# Side-chain replacements in a minibinder against a bacterial RNA polymerase sigma factor

The target is a bacterial sigma factor, a subunit that directs RNA polymerase to promoters. The site is largely helical and combines hydrophobic surfaces with acidic and basic side chains.

Target sequence: MSDESRQDGDLITRILAGESNLFGVLVGKYERLVFSYLLPQVRNLQEVEDLAQETFLRAYRHLAGFDTSRKFSAWLLAIARNLLVDRFRKNSQAAASQESYQEMLATQGPFPVLGDPQRQVEIQEEFRRTFRNILSLPEDYKVPLMMRIMQDLSYEEIAENLELPLQTVKNRIFKARQMLRAKRKAEHDL

Starting binder sequence: MKKKESEKEAKEKFERKDEEGRKKYKKLVEKIKKELEKSGGGGSKAAWILIMKIRFVLYIIFMLSL

Co-folded model of the target and the binder:
């Protein structure tokens, strides 16, 4: 059992014993992981925020039933997945990621630490093109890739969080890269 | 022989270089986070989204170049 899992287990024991305010520590610790899992799968950042809040509410309500032999972050992501399944059953035909893409483009202008204004514009255009291409990938490929990019996770950490074999994660990220290279080449040739 | 071994070798080379790049860009992203904290914006969701965009651009451009 990792030090992280032991720390989470200790917090959960104290929360269940009455220190309910400590659940905020788990929220602060895992909110960004939950966001990175949800963002490639929903339309916009507001919907990601709503699903993340509901994920943590459900985790809190069912905390006593958490199996401590399981990684807490993996349990959280399973809750988020179930909420996505429910949401997609109700709104799947409107699940284009254009709003999330536009919100990311609108939150900041060029990156001031990346050099002169012309280079910043070029990088922003590359972001928009590549983000669109990633959103077009199948879920099995885009979720592990986005977690690696957005949360700076190792292959091992992704495998633990998604409860997948390590080699499966490695294969999916390699294949996702190949698909993106093919899409980029096809765009260049037109 | 060349096809199977070439793809296995290409995958292993990608994995090694991808991990090297992840560690490099992790350091750069931490520098940017510290600069955001100095300006008073370092803890917000807007700052986190900006960091995501920066990591996205730097890492993906790198990964696709491998």
């Amino acid at each position: 059992m990792s030090d992280e899992s032991r720390q989470d287990g200790d917090l959960i024991t104290r929360i269940l014993a009455g220190e309910s305010n400590l659940f905020g520590v788990l929220v602060g610790k895992y909110e960004r992981l939950v966001f990175s899992y949800l963002l490639p799968q929903v339309r916009n950042l507001q919907e990601v925020e709503d699903l993340a809040q509901e994920t943590f509410l459900r985790a809190y309500r069912h905390l006593a039933g958490f199996d401590t032999s399981r990684k807490f972050s993996a349990w959280l992501l399973a809750i988020a997945r179930n909420l996505l399944v429910d949401r997609f059953r109700k709104n799947s035909q409107a699940a284009a990621s254009q709003e999330s893409y536009q919100e990311m483009l609108a939150t900041q202008g060029p990156f001031p630490v990346l050099g002169d204004p012309q280079r910043q514009v070029e990088i922003q255009e590359e972001f928009r093109r590549t983000f669109r291409n990633i959103l077009s990938l199948p879920e099995d490929y885009k979720v592990p890739l986005m977690m690696r990019i957005m949360q700076d996770l190792s292959y091992e950490e992704i495998a633990e969080n998604l409860e997948l074999p390590l080699q499966t994660v490695k294969n999916r990220i390699f294949k996702a890269r190949q698909m993106l290279r093919a899409k980029r080449k096809a765009e260049h040739d037109l | 022989m060349k096809k199977k071994e070439s793809e296995k070798e290409a995958k292993e080379k990608f994995e090694r270089k991808d991990e090297e790049g992840r560690k490099k860009y992790k350091k750069l992203v931490e520098k940017i986070k510290k600069e955001l904290e100095k300006s008073g914006g370092g803890g917000s969701k807007a700052a986190w989204i900006l960091i995501m965009k920066i990591r996205f651009v730097l890492y993906i451009i790198f990964m696709l170049s491998l």

The 66-residue binder meets the site with two helices and a short C-terminal loop. All structures and binding outcomes described here are computational estimates, and none has been measured.

Each candidate is made from, and compared with, the parent sequence, meaning the best design so far. Replacements always refer to the binder. Residues numbered above 100 belong to the target, and lower numbers belong to the binder unless stated otherwise.

## Candidate 1: p.Phe14Ser/p.Ser65Pro

This pair is predicted to be harmful. In the first helix, Phe14 lies against target Ile173, Phe174 and Arg177. The smaller serine keeps Phe174 and hydrogen-bonds to Arg177 but gives up Ile173, while Pro65 in the terminal loop only grazes Arg184. Binder Ile60 also leaves Ile134 and Ile149, so lost hydrophobic contact may outweigh the polar gains.

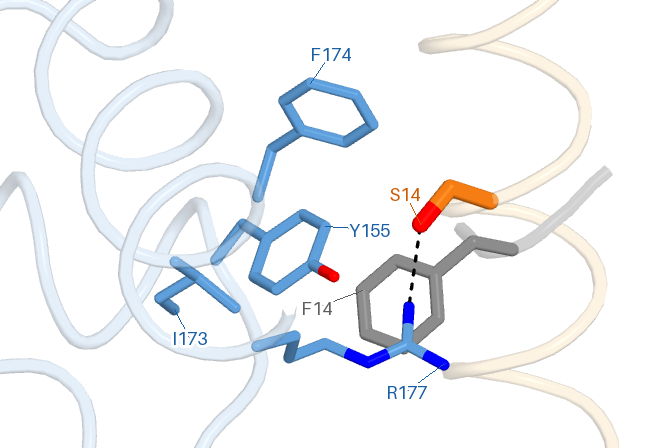
Replacement p.Phe14Ser near target Ile173, Phe174 and Arg177, with the old side chain gray, the new one orange and target residues blue. Each close-up shows one of several predicted models, with close polar atoms joined by dashes; a bond that most other predictions lack is treated as absent in the text.

## Candidate 2: p.Arg22Leu/p.Tyr59Met

The candidate ranks far lower, and no reliable binding arrangement emerges. In the parent sequence, Arg22 of the first helix forms a salt bridge with target Asp152 and a hydrogen bond to its backbone. Tyr59 of the second helix hydrogen-bonds to Arg148 and rests on Ile149. Neither new side chain can supply those polar interactions, a plausible cause of the decline.

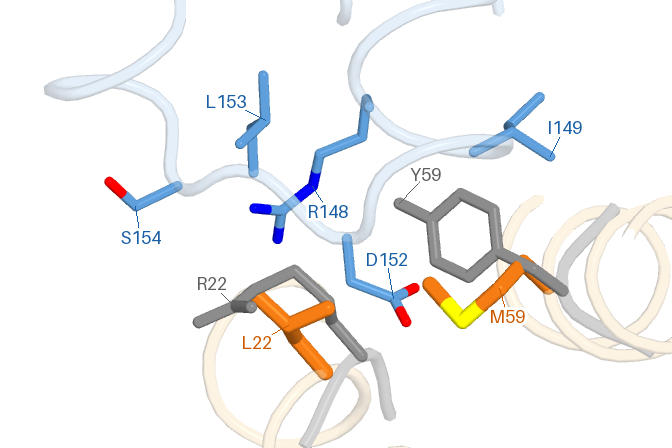
Replacements p.Arg22Leu/p.Tyr59Met beside target Arg148, Ile149 and Asp152.

## Candidate 3: p.Arg22Ala/p.Val57Phe/p.Leu66Phe

These replacements are expected to reduce affinity. Ala22 abandons target Asp152 and Ser154. In the second helix, Phe57 keeps valine's contact with Ile123 but trades Phe127 for Phe111, which binder Leu50 no longer reaches. Terminal Phe66 adds a backbone hydrogen bond to Arg181, apparently too little to compensate.

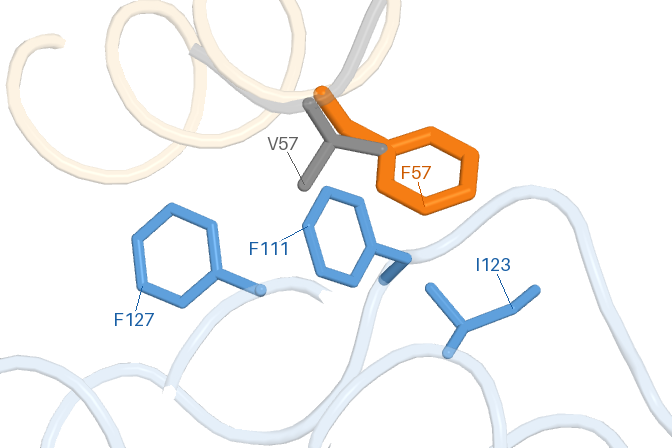
Replacement p.Val57Phe among target Phe111, Ile123 and Phe127.

## Candidate 4: p.Phe14Tyr/p.Lys53Ala/p.Arg55Tyr

Binding is predicted to be much worse, and the binder's placement becomes uncertain. In the parent's second helix, Lys53 lies along target Phe111 and Phe127, while Arg55 contacts Ile149, Met150 and Asp152 and hydrogen-bonds to the Met150 backbone. Alanine removes the long lysine chain, and the tyrosines add a rigid ring at 55 and a hydroxyl at 14. Any of these could contribute.

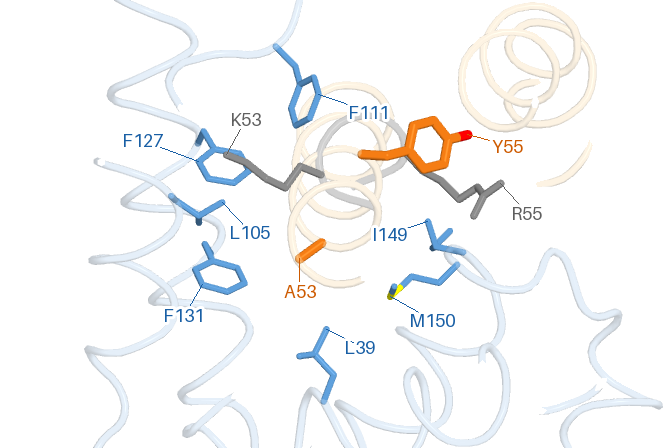
Replacements p.Lys53Ala/p.Arg55Tyr near target Phe111, Phe127, Ile149 and Met150.

## Candidate 5: p.Arg22Gln/p.Trp48Phe/p.Leu50Tyr

This combination comes out behind in the prediction. Gln22 removes a positive charge near target Arg148 and hydrogen-bonds to that residue, but forfeits the Asp152 salt bridge. Early in the second helix, Phe48 preserves tryptophan's contacts with target Arg32 and Phe35, while Tyr50 shifts from Phe111 to Pro110. The lost salt bridge may matter, as may the departure of Ile60 from Ile134 and Ile149.

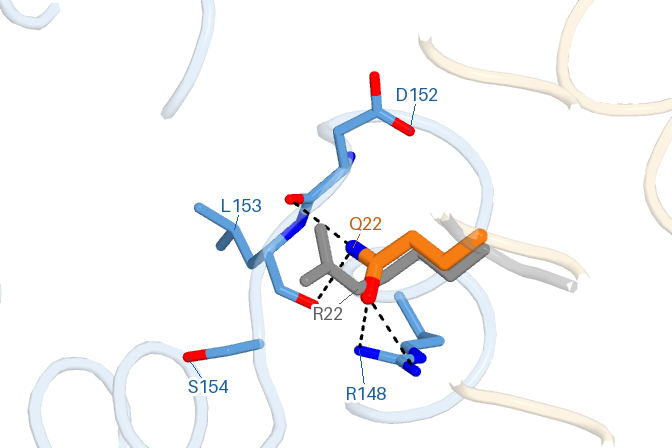
Replacement p.Arg22Gln beside target Arg148, Asp152 and Ser154.

## Candidate 6: p.Lys11Met/p.Glu35Ala/p.Leu64Glu

The candidate ranks lower. In the first helix, Met11 keeps contact with target Asn171 and Phe174 and adds Lys170, but loses lysine's hydrogen bond to Asn171. Ala35 gives up only a marginal contact with Val113. In the terminal loop, Glu64 gains a salt bridge to Arg184 at the expense of leucine's contacts with Leu180 and Arg181, possibly a poor exchange.

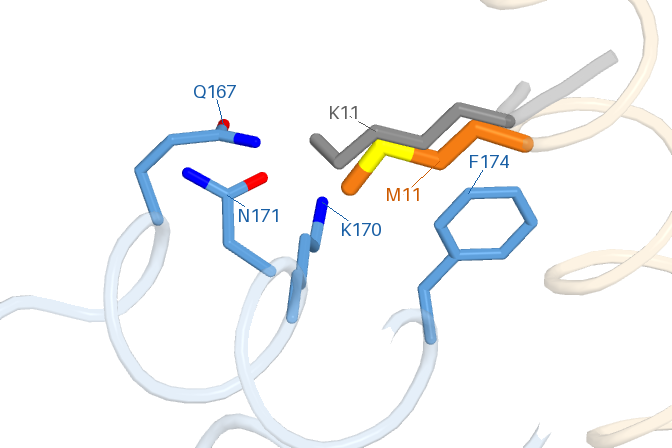
Replacement p.Lys11Met near target Lys170, Asn171 and Phe174.

## Candidate 7: p.Arg22Tyr/p.Tyr59Asn

This pair is predicted to be very harmful and yields no trustworthy complex. Tyrosine cannot reproduce the charge pairing of Arg22 with target Asp152, and asparagine offers little of the surface that Tyr59 presents to Ile149. As in candidate 2, the two positions change together, so their effects cannot be separated.

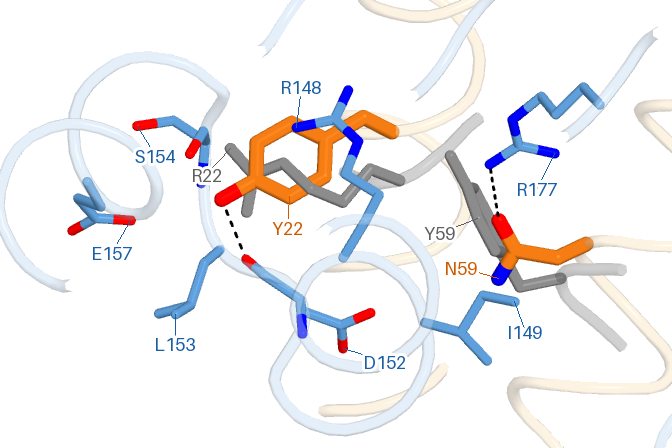
Replacements p.Arg22Tyr/p.Tyr59Asn near target Arg148, Ile149 and Asp152.

## Candidate 8: p.Trp48Thr/p.Met52Ile/p.Leu64Glu

A large reduction in affinity is expected, with the binding geometry unresolved. Threonine removes the ring lying against target Arg32 and Phe35, isoleucine replaces a flexible methionine beside Met150, and glutamate again puts charge next to Leu180. Glu64 still allows a defined complex in candidate 6, which suggests that the second-helix replacements add to the damage.

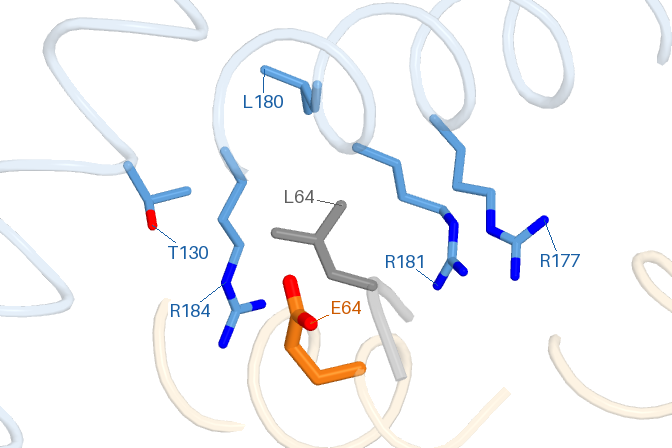
Replacement p.Leu64Glu near target Leu180, Arg181 and Arg184, with the variant overlaid on the parent's pose.

## Candidate 9: p.Lys11Asp/p.Met63Glu

The pair falls far behind in the prediction and cannot be placed reliably. Lys11 normally reaches target Asn171 and Phe174, and Met63, at the end of the second helix, contacts Leu145 and Arg177. Carboxylates may be costly beside hydrophobic Phe174 and Leu145, even with basic residues nearby.

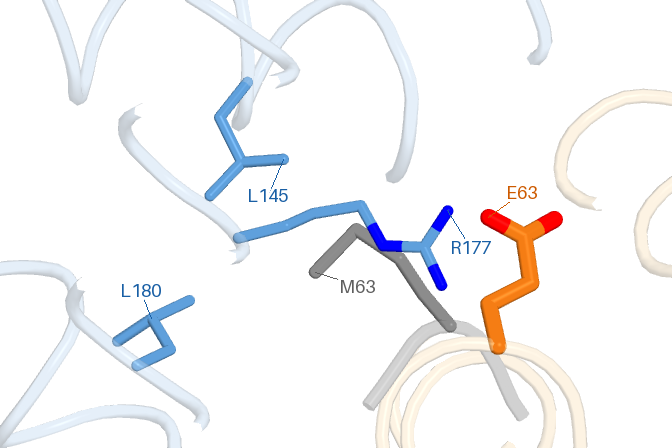
Replacement p.Met63Glu near target Leu145, Arg177 and Leu180.

## Candidate 10: p.Phe14Ser/p.Ile61Asn/p.Met63Ala

This candidate is predicted to bind better and becomes the parent sequence. Ser14 again hydrogen-bonds to target Arg177, while binder Asp18 gains contact with Tyr155 and Arg177, and Ala10 with Phe174. Ala63 leaves Leu145 but keeps its backbone hydrogen bond to Arg177. Asn61 only brushes Glu126, where isoleucine made fuller contact.

Smaller side chains at 14 and 63 may together make room for Arg177. Ser14 also appears in lower-ranking candidate 1, so the gain cannot be assigned to it alone.

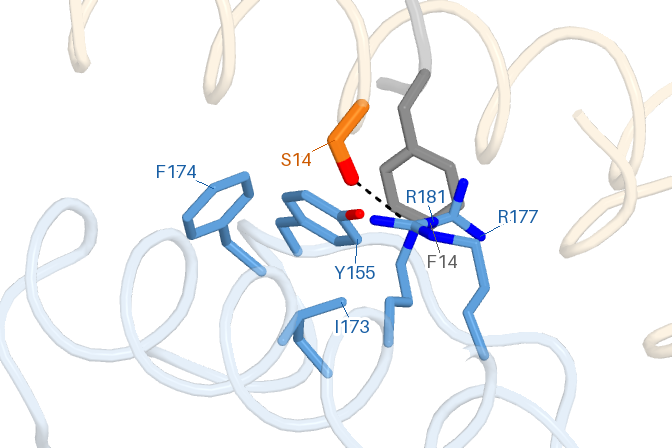
Replacement p.Phe14Ser beside target Tyr155, Phe174 and Arg177.

## Candidate 11: p.Lys11Gln/p.Ser65Pro

The pair ranks higher and is carried forward into the new parent sequence. Gln11 retains the Asn171 hydrogen bond and Phe174 contact while removing a positive charge near target Lys170. Pro65 makes a backbone hydrogen bond to Arg181, where serine had no stable contact, and Leu64 gains one to Arg184. Proline may steady the loop here, although candidate 1 suggests that any benefit depends on context.

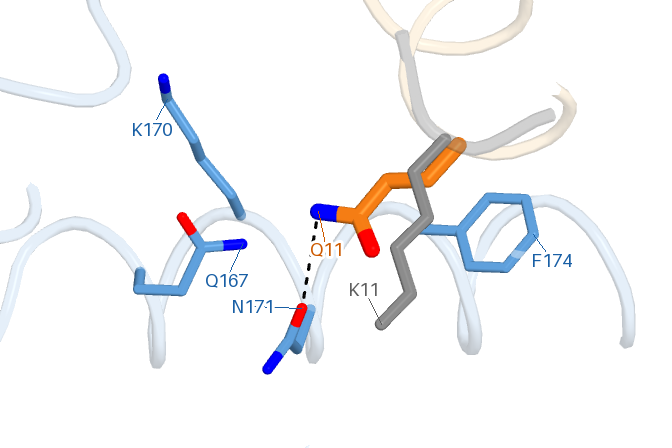
Replacement p.Lys11Gln near target Lys170, Asn171 and Phe174.

## Candidate 12: p.Gln11Lys/p.Asp18Arg/p.Ile32Met

These replacements are predicted to be strongly harmful, leaving no dependable model of the complex. In the first helix, Asp18 forms salt bridges with target Arg148 and Arg177 and hydrogen-bonds to Tyr155, so arginine here probably turns attraction into repulsion. Lys11 is accommodated in earlier parents, and Met32 alters a contact with Val113. The charge reversal is the likeliest cause, though it is not tested alone.

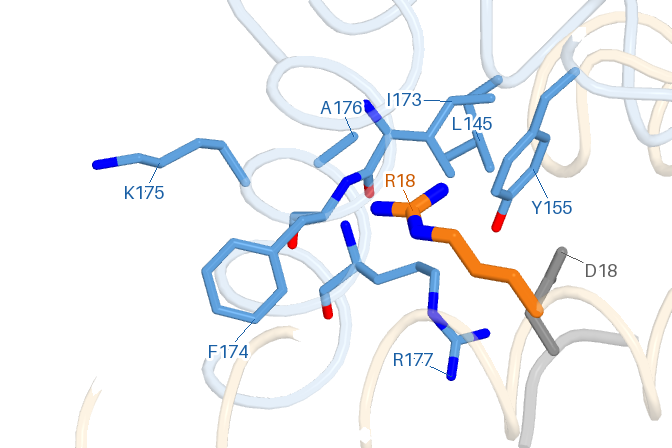
Replacement p.Asp18Arg near target Tyr155 and Arg177, with the variant overlaid on the parent's pose.

## Candidate 13: p.Glu15Pro/p.Ile60Thr

The candidate ranks much lower, with no clear binding mode. Glu15 lies against target Tyr155 and Lys170, and proline, lacking a backbone amide hydrogen, may distort the first helix. Ile60 contacts Thr130, Leu180 and Arg184 in this parent, and threonine offers them less hydrophobic surface.

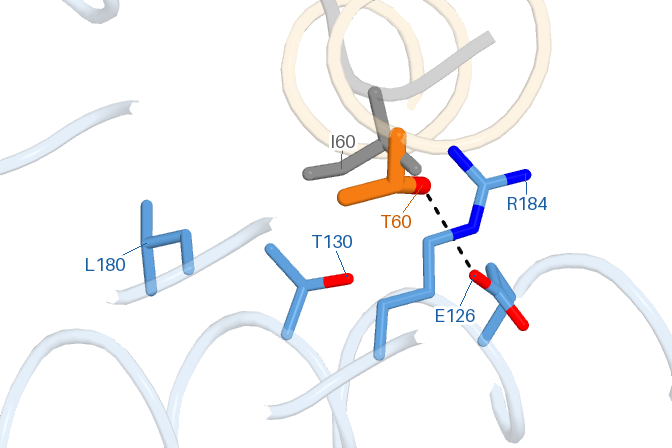
Replacement p.Ile60Thr among target Thr130, Leu180 and Arg184.

## Candidate 14: p.Trp48Phe/p.Leu50Tyr/p.Ile60Pro

Predicted binding is far worse. Phe48 keeps target Arg32, Phe35 and Met150 and adds target Ser36, while Tyr50 extends from Phe111 to Pro110 and Pro112. Pro60, however, loses all of isoleucine's steady contacts, and neighboring Asn61 loses a hydrogen bond to Glu126. Disruption of the second helix by proline is a reasonable inference.

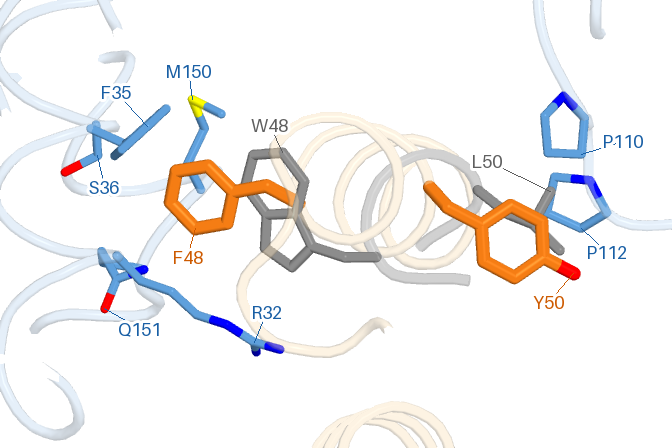
Replacements p.Trp48Phe/p.Leu50Tyr near target Arg32, Phe35, Pro110 and Pro112.

## Candidate 15: p.Trp48Phe/p.Ile60Pro

This pair also comes out far behind in the prediction, now without a credible bound arrangement. Tyr50 is therefore not required for the decline. Because Phe48 preserves tryptophan's partners in candidates 5 and 14, suspicion falls mainly on proline replacing Ile60 beside target Thr130 and Leu180.

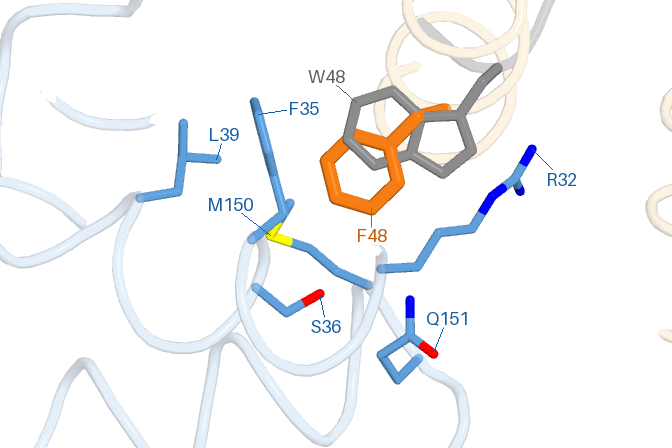
Replacement p.Trp48Phe near target Arg32, Phe35 and Met150.

## Candidate 16: p.Ser14Phe/p.Arg55Lys

Affinity is expected to drop sharply. Lys55 keeps target Ile149 and adds a Met150 backbone hydrogen bond and an Asp152 salt bridge. Phe14 regains Ile173 but loses serine's hydrogen bonds to Arg177, while Asp18 loses close contact with Tyr155 and Arg177, and Ala10 with Phe174. The ring may crowd this polar cluster, although the contacts do not fully explain so large a decline.

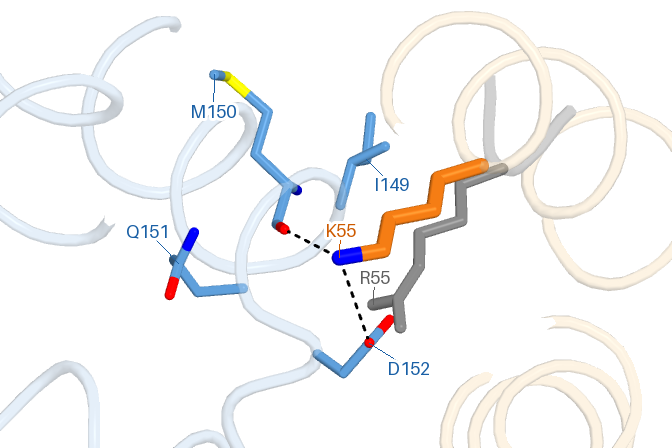
Replacement p.Arg55Lys beside target Ile149, Met150 and Asp152.

## Candidate 17: p.Asp18Trp/p.Glu35Met

The pair ranks far lower, and its position on the target is undetermined. Tryptophan substitutes a bulky, neutral ring for the carboxylate linking target Arg148, Tyr155 and Arg177. Glu35 contacts only Val113, which should be compatible with methionine, so position 18 is again the more probable cause.

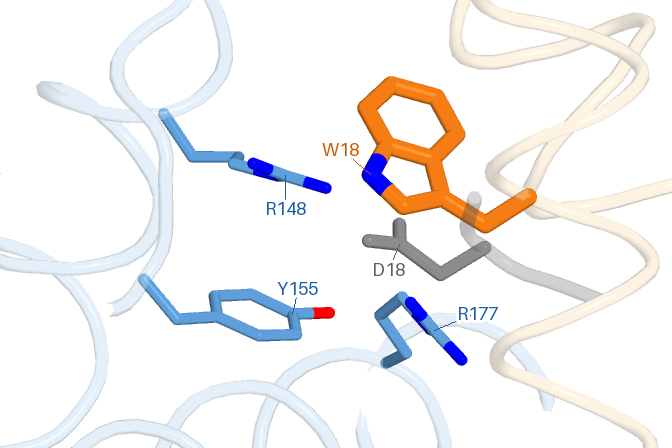
Replacement p.Asp18Trp among target Arg148, Tyr155 and Arg177.

## Candidate 18: p.Ser44Thr/p.Leu50Tyr

These replacements are predicted to be harmless but bring no clear gain, so the parent sequence is retained. In the loop between the helices, Thr44 loses a faint contact with target Arg32. Tyr50 keeps Phe111 and adds Leu114, and Lys26 gains a salt bridge to Asp152. Those gains may be offset as Ile32 leaves Val113 and Lys53 loses its hydrogen bond to the Ala106 backbone.

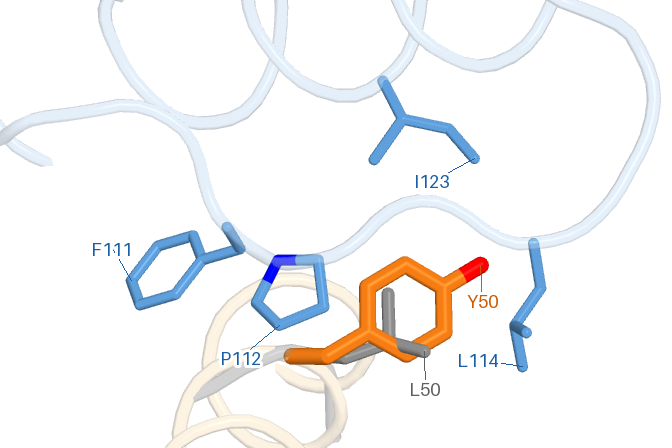
Replacement p.Leu50Tyr near target Phe111, Pro112 and Leu114.

## Final design and target preferences

The best design is candidate 11, which carries p.Lys11Gln/p.Phe14Ser/p.Ile61Asn/p.Met63Ala/p.Ser65Pro. It ranks far higher than the starting binder, and its interface is predicted with confidence.

Final binder sequence: MKKKESEKEAQEKSERKDEEGRKKYKKLVEKIKKELEKSGGGGSKAAWILIMKIRFVLYINFALPL

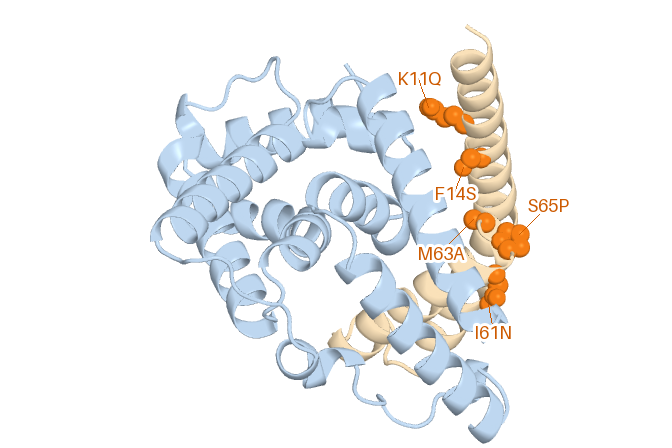
The final complex, with the target pale blue, the binder pale orange and side chains that differ from the start shown as orange spheres.

The predictions favor a first helix with polar groups matched to the target: acidic Asp18 between Arg148 and Arg177, basic Arg22 at Asp152, and a hydrogen-bonding residue such as Gln11 at Asn171. Small Ser14 and Ala63 are favored around Arg177 in combination with Asn61, which hydrogen-bonds to Glu126 in the final model.

The second helix supplies most of the modelled hydrophobic contact. Phe56, which is never varied, sits among target Phe127, Phe131, Ile134, Met146, Ile149 and Met150, supported by Met52, Val57, Tyr59 and Ile60. An aromatic ring at 48 covers target Arg32 and Phe35, and position 50 appears to accept leucine or tyrosine. In the terminal loop, Leu64 rests against Leu180, and the backbone of Leu64 and Pro65 engages Arg184 and Arg181.

The predictions disfavor proline within the helices, positive charge or bulk at 18, loss of Arg22 or Tyr59, and acidic residues at 11, 63 or 64. Every candidate combines replacements, so these preferences for single positions remain inferences.